The starting design was a 73-residue minibinder that rested its second and third helices against a largely strand-built face of its target, a DUF551 domain-containing protein.

Target sequence: MNLVIELEGGGAIIGRFDESNGFEVLMHDVDVWEAGQEGDREHWVRETATYGVDVKQRDCTFPASNVQSWMPLGQVEKLS

Starting design: SSEYMREVREVLAQPNLDPFKLYSKLVKVVEKHAREKGISDEKVDDVAEELVDVLREDKNDKERMIEVLAKLA

The predicted pose of the binder on its target:
Amino acid sequence: MNLVIELEGGGAIIGRFDESNGFEVLMHDVDVWEAGQEGDREHWVRETATYGVDVKQRDCTFPASNVQSWMPLGQVEKLS
Amino acid sequence: SSEYMREVREVLAQPNLDPFKLYSKLVKVVEKHAREKGISDEKVDDVAEELVDVLREDKNDKERMIEVLAKLA
Repeated sequence: MNLVIELEGGGAIIGRFDESNGFEVLMHDVDVWEAGQEGDREHWVRETATYGVDVKQRDCTFPASNVQSWMPLGQVEKLS
Repeated sequence: SSEYMREVREVLAQPNLDPFKLYSKLVKVVEKHAREKGISDEKVDDVAEELVDVLREDKNDKERMIEVLAKLA
């Protein structure tokens, strides 16, 4: 399942969930929004829901405690 | 299948799981069941999305998680 992960500090990750050990979350085939990145993050999320994940990294691990919110990519409103 | 729902209930009986670890364990049970029963990827994805919604709202609502996962039984 593809998830949208919003992280503390304004970063975000969109990609395929694999597993969690209770400390870290492992995702695959992700696109990454860096904290402080210029542009409209909400638009980027909707583009990804519309066109698919533009894979920038094969594997991504982050602490579960850094997650502010999460949701399935399939629930994101697509671009008009 | 009674074996599938038993496995679901065994995962839900484990204490103090964070929502990502709980989701990871439940998805593994679902994927095993789907492979054994020939359940379509579309049906599995629909239930998995609904499961995420339950976990985001209340990771301790075992009855709702059982109701959602029973849709594949």

Every structure and every effect on binding here came from a model's predictions, and none was measured.

From the binder's second helix, Phe20 reached the target's Val25, Val67 and Trp70, while Tyr23 and Ser24 lay against target Phe17. From the third helix, Val52, Leu55 and Arg56 gathered around target Trp70. Each mutant was built on the best design so far, which we will call the parent sequence.

## p.Phe20Trp and p.Ser24His

We begin with two enlargements in the second helix, at Phe20 in its hydrophobic patch and at Ser24 beside the target's Phe17 and Glu19. Given both mutations, the mutant was expected to fall short of the parent sequence in binding. It could not be placed reliably on the target. Crowding was a plausible cause, though either ring could have been responsible.

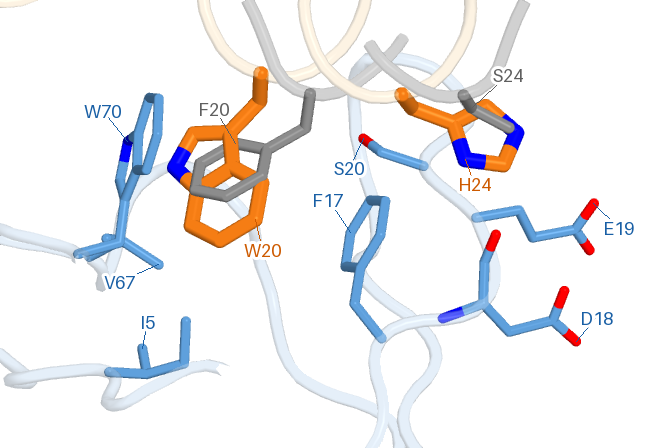
Mutations p.Phe20Trp and p.Ser24His, with old side chains in gray, new ones in orange, and target residues including Phe17, Glu19, Val67 and Trp70 in blue. Each close-up shows one of several predicted models, with close polar atoms joined by dashes; only those that persist from model to model count as bonds in the text.

## p.Tyr23Gly

This mutation removed the binder ring that leaned on target Phe17. The binder bearing it was predicted to underperform the parent sequence, and no dependable binding arrangement emerged. Glycine offers no side chain for packing and tends to loosen helices, and both may have mattered.

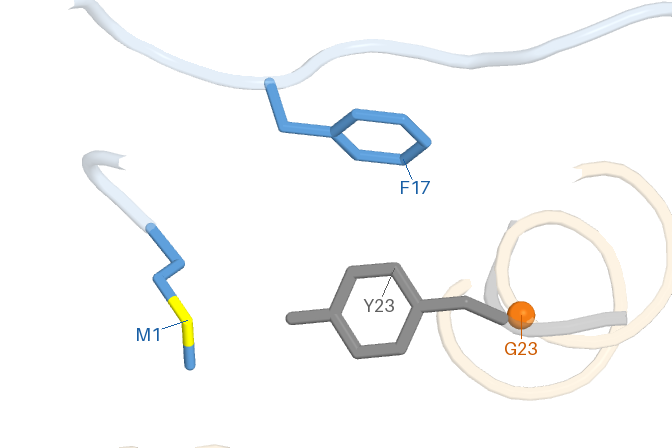
Mutation p.Tyr23Gly, laid onto the earlier design's pose, with target Met1 and Phe17.

## p.Val27Gln

Binder Val27, in the second helix, had no consistent contact with the target. The computed verdict on p.Val27Gln was strongly affinity-enhancing, and this mutant became the parent sequence. Glutamine only grazed the target's Met1, Phe17 and Asp18, but binder Ser24 gained a hydrogen bond to the backbone of target Ser20. A longer, polar, helix-friendly residue may have settled this edge, although such light contacts hardly explained so large a gain.

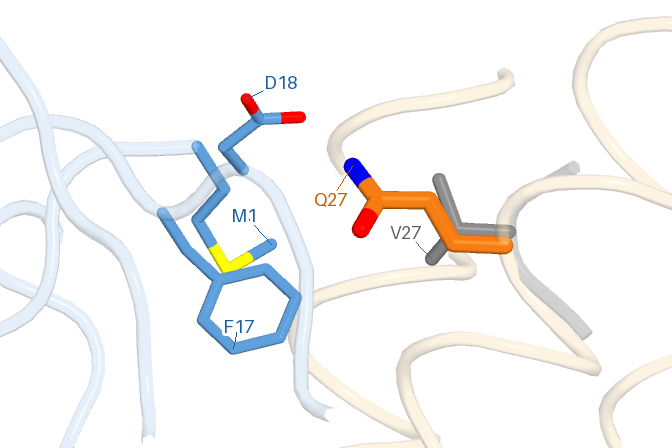
Mutation p.Val27Gln beside target Met1, Phe17 and Asp18.

## p.Lys21Asn and p.Ser24Lys

Binder Lys21 lay along the target's loop at Asn21 and Gly22, while Ser24 touched target Phe17 and Glu19 and held its new hydrogen bond. With both mutations in place, predicted binding fell far below that of the parent sequence.

The binder shifted. Its new asparagine bonded to the backbone of target Ser20 and its Lys24 met target Met1 and Phe17, but a salt bridge between binder Lys28 and target Glu19 disappeared. Perhaps position 24 needed a small residue, though neither substitution there was tested alone.

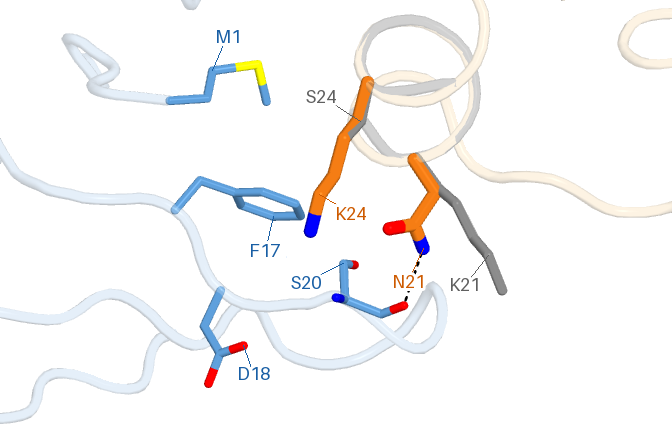
Mutations p.Lys21Asn and p.Ser24Lys, with the old binder laid onto the new pose, near target Met1, Phe17, Asp18 and Ser20.

## p.Leu55Gly

Here the third helix gave up Leu55, which rested against target Trp70. It seemed from the prediction that p.Leu55Gly left affinity much lower. The model found no convincing placement for this mutant, possibly because glycine both uncovered the tryptophan and destabilized the helix.

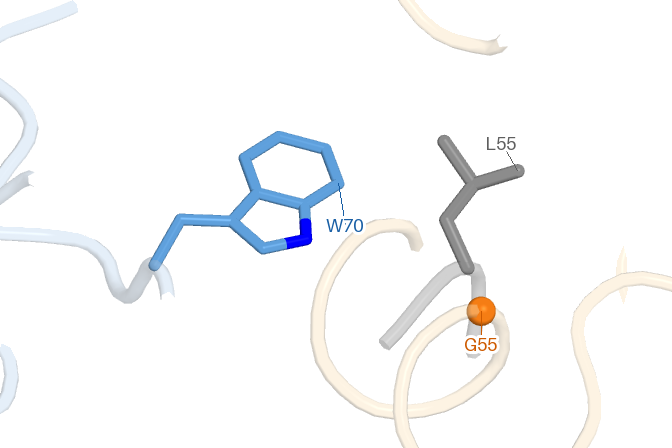
Mutation p.Leu55Gly, laid onto the earlier design's pose, with target Trp70.

## p.Phe20Leu and p.Lys28Phe

In the parent sequence, Phe20 nestled among the target's Ile5, Val25, Val67 and Trp70, and Lys28 paired with target Glu19. By the model's reckoning, this mutant was a far weaker binder. Leucine touched target Phe17, Val25 and Trp70 but missed Ile5 and Val67, while the binder's Phe28 found no lasting partner. A less well filled patch and the lost charge pair could each have contributed.

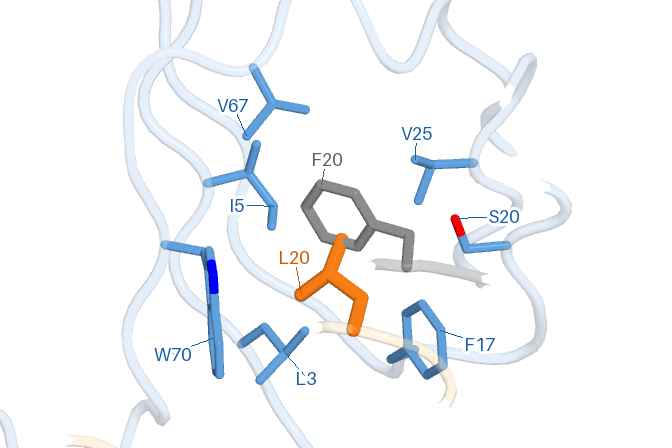
Mutation p.Phe20Leu among target residues including Ile5, Phe17, Val25, Val67 and Trp70.

## p.Asp18Glu

The binder's Asp18 sat in the loop before the second helix, touching target Gly22. Given p.Asp18Glu, the mutant was expected to bind better than the parent sequence, and it was carried forward. Glutamate kept the same charge and the same partner. Its extra reach may have suited the loop, but the contacts did not explain the gain.

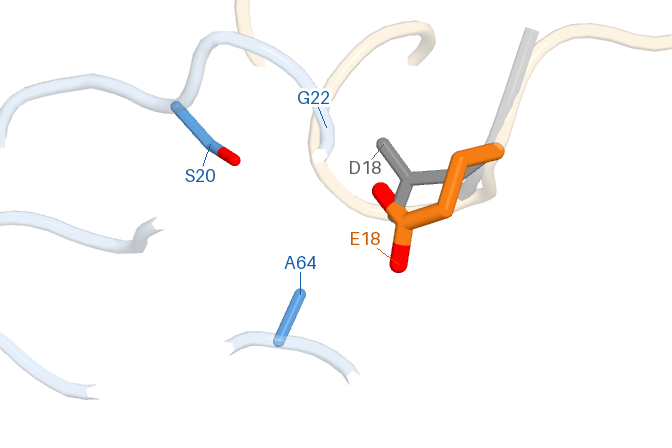
Mutation p.Asp18Glu with target Ser20, Gly22 and Ala64.

## p.Phe20Leu and p.Ala48Leu

Leucine again replaced binder Phe20 in the hydrophobic patch, now alongside a third-helix mutation at Ala48, which just brushed target Met1. The binder bearing this pair underperformed the parent sequence in the prediction.

Its Leu48 settled against target Met1, while Leu20 met target Phe17, Ser20, Val67 and Trp70 but missed Ile5 and Val25. Binder Leu55 also came away from target Trp70. Both Leu20 mutants had now lost ground, suggesting, without proving, that phenylalanine fitted better.

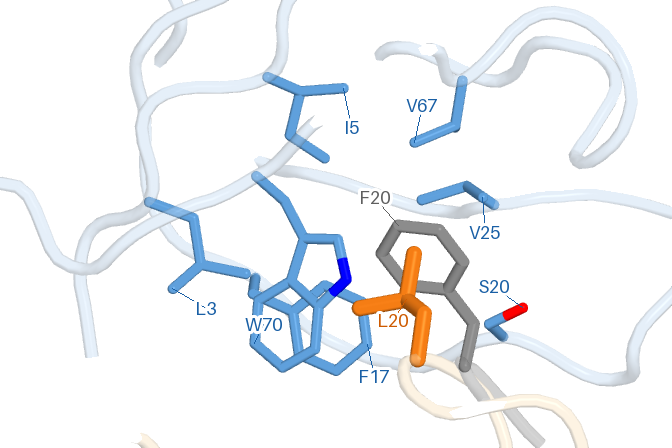
Mutation p.Phe20Leu with target residues including Ile5, Ser20, Val25, Val67 and Trp70.

## p.Tyr23Leu and p.Ala48Leu

The same mutation at Ala48, near target Met1, was next paired with one at binder Tyr23, which by now touched the target's Met1, Phe17 and Trp70. The pair was computed to be affinity-enhancing, and both mutations entered the parent sequence.

The binder's Leu23 kept tyrosine's partners, Leu48 pressed against target Met1, and Gln27 gained a hydrogen bond to the backbone of target Asp18. The leucines may have formed a snugger nonpolar surface around the methionine, but this mutant alone could not apportion the credit.

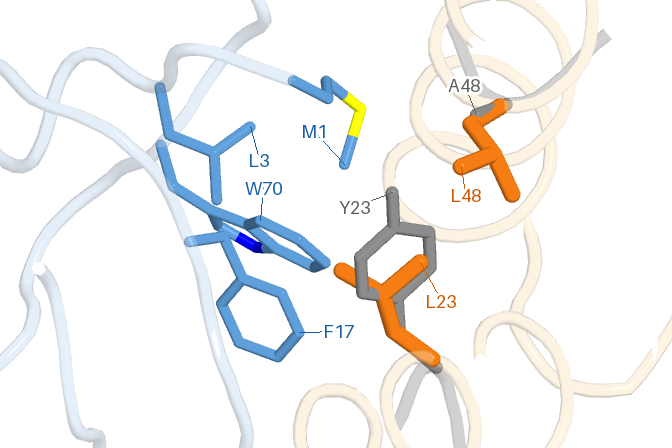
Mutations p.Tyr23Leu and p.Ala48Leu against target Met1, Leu3, Phe17 and Trp70.

## p.Leu23Phe

A ring returned to binder position 23, where leucine lay among target Met1, Phe17 and Trp70. With p.Leu23Phe in place, modelled binding was far weaker than for the parent sequence. Phenylalanine kept those partners and added target Leu3, yet binder Phe20 slid off target Val67, and binder Glu18 and Lys21 left target Gly22. The extra bulk apparently bought a local contact at its neighbours' expense.

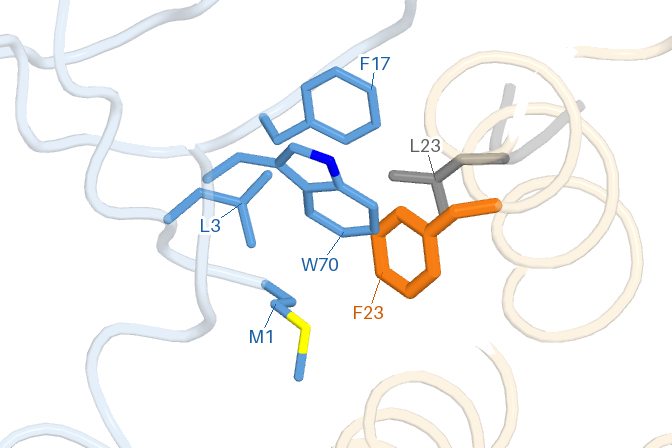
Mutation p.Leu23Phe among target Met1, Leu3, Phe17 and Trp70.

## p.Leu23Tyr

This mutation restored tyrosine in place of the same leucine, facing target Met1, Phe17 and Trp70, while binder Leu48 stayed. It appeared to leave predicted affinity lower. Tyrosine touched the same residues, but binder Val52 lost target Leu3. This comparison isolated a benefit of Leu23 when Leu48 was present, perhaps because the smaller side chain let both helices sit closely.

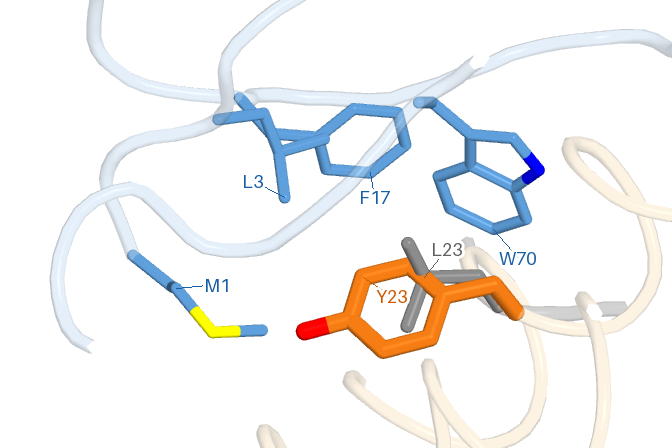
Mutation p.Leu23Tyr with target Met1, Leu3, Phe17 and Trp70.

## p.Lys28His and p.Leu55Phe

Binder Lys28 supplied the salt bridge to target Glu19, and Leu55 flanked target Trp70. As the model judged it, this mutant bound much more weakly than the parent sequence. Neither new side chain held a stable contact, and binder Arg56 stopped packing against target Trp70. Histidine, shorter and mostly uncharged, was probably a poor stand-in for lysine, and the rigid phenyl ring may not have fitted leucine's space.

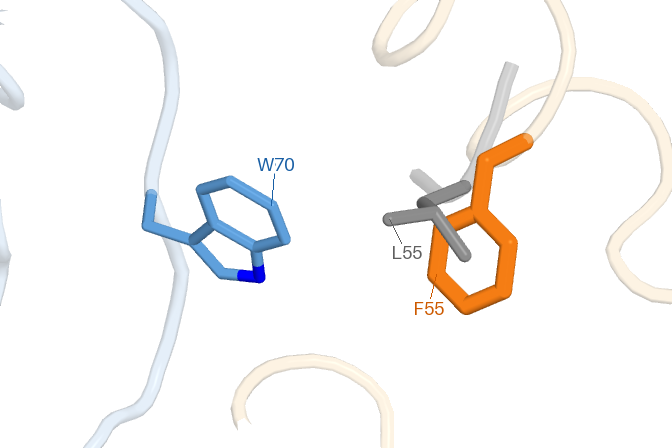
Mutation p.Leu55Phe beside target Trp70.

## p.Gln27Lys and p.Glu49Asn

Binder Gln27 lay on target Phe17 and bonded to the backbone of target Asp18, while Glu49, in the third helix, touched target Met1 and Pro72. Given these mutations, the mutant was expected to bind about as well as the parent sequence, which was retained.

Lysine reproduced both of glutamine's interactions, and asparagine kept target Pro72 while losing Met1. A long side chain ending in a hydrogen-bond donor may have been what position 27 required.

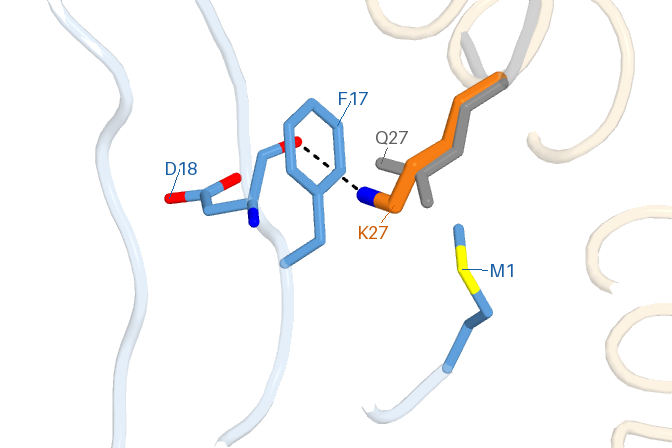
Mutation p.Gln27Lys with target Met1, Phe17 and Asp18.

## p.Pro19Ser and p.Glu49Val

Binder Pro19 opened the second helix and only skimmed target Trp70, while Glu49 again lay by target Met1 and Pro72. The binder bearing these mutations was predicted to trail the parent sequence. Serine stayed just as peripheral, valine touched target Pro72 and Gln75, and binder Val52 lost target Leu3. The cost may have been structural, since proline can brace a helix's start and valine is less comfortable than glutamate within one.

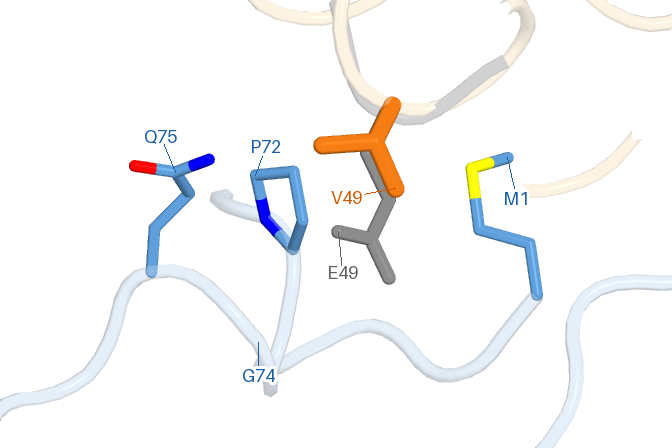
Mutation p.Glu49Val near target Met1, Pro72, Gly74 and Gln75.

## p.Lys21Gln and p.Leu23Tyr

This mutant changed binder Lys21, beside target Asn21 and Gly22, together with Leu23, against target Met1, Phe17 and Trp70. The computed verdict was sharply affinity-reducing. Glutamine kept the loop contacts and added a hydrogen bond to the backbone of target Asn21, but binder positions 23, 48 and 52 all lost target Met1. Tyrosine alone had cost less, so glutamine probably added to the damage despite its new bond.

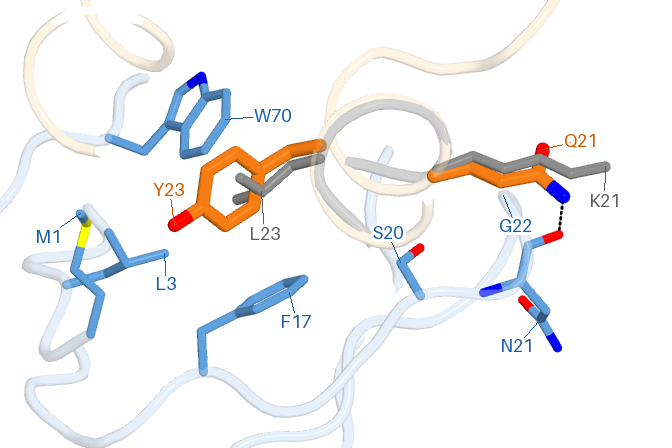
Mutations p.Lys21Gln and p.Leu23Tyr with target residues including Met1, Phe17, Asn21, Gly22 and Trp70.

## p.Glu18Pro and p.Leu23Gln

Binder Glu18 touched target Gly22 from its loop, while Leu23 occupied the nonpolar cluster of target Met1, Phe17 and Trp70. With proline and glutamine in place, the binder was predicted to fare far worse than the parent sequence. Proline still met target Gly22, but glutamine kept only target Phe17, and binder Gln27 lost its hydrogen bond. A polar amide likely suited this greasy site poorly, though a stiffened loop could also have contributed.

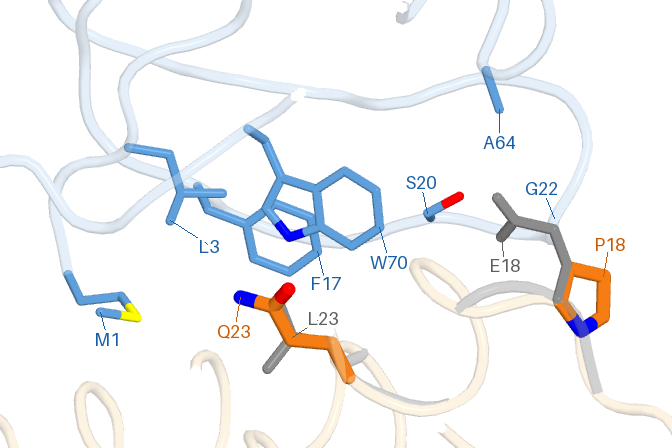
Mutations p.Glu18Pro and p.Leu23Gln with target residues including Met1, Phe17, Gly22 and Trp70.

## What the predictions favored

The best design overall carried p.Asp18Glu, p.Tyr23Leu, p.Val27Gln and p.Ala48Leu, and was predicted to bind far better than the start, with a confidently modelled interface.

Final design: SSEYMREVREVLAQPNLEPFKLLSKLQKVVEKHAREKGISDEKVDDVLEELVDVLREDKNDKERMIEVLAKLA

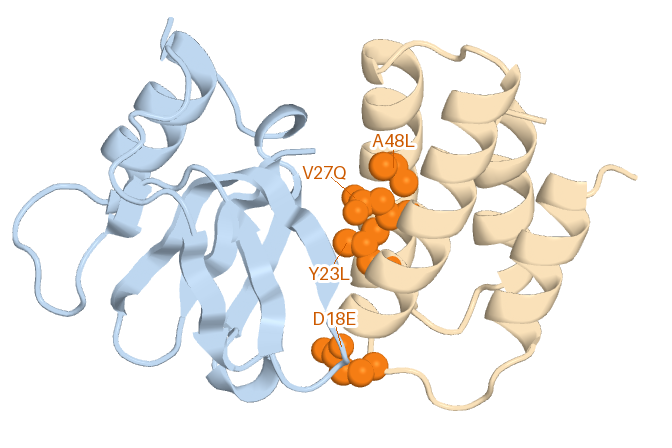
The whole final complex, with the target in pale blue, the binder in pale orange, and side chains that differ from the start as orange spheres.

So what did this target want from a binder? The predictions favored a closely fitted hydrophobic centre. That meant phenylalanine at binder position 20 for the target's Ile5, Val25, Val67 and Trp70, and leucine at 23 for its Met1, Phe17 and Trp70. From the third helix, Leu48 and Val52 covered target Met1, while Leu55 flanked target Trp70 and Arg56 bonded to that tryptophan's backbone.

Around the binder's rim, they favored glutamate at 18, lysine at 21, a small hydrogen-bonding serine at 24, a long donor such as glutamine or lysine at 27, and lysine at 28 opposite target Glu19.

They argued most directly against glycine at 23 or 55 and aromatic rings in place of Leu23. Less certainly, because those mutations came in pairs, they also argued against resizing Phe20, enlarging Ser24 or Leu55, making position 23 polar, or giving up the salt bridge.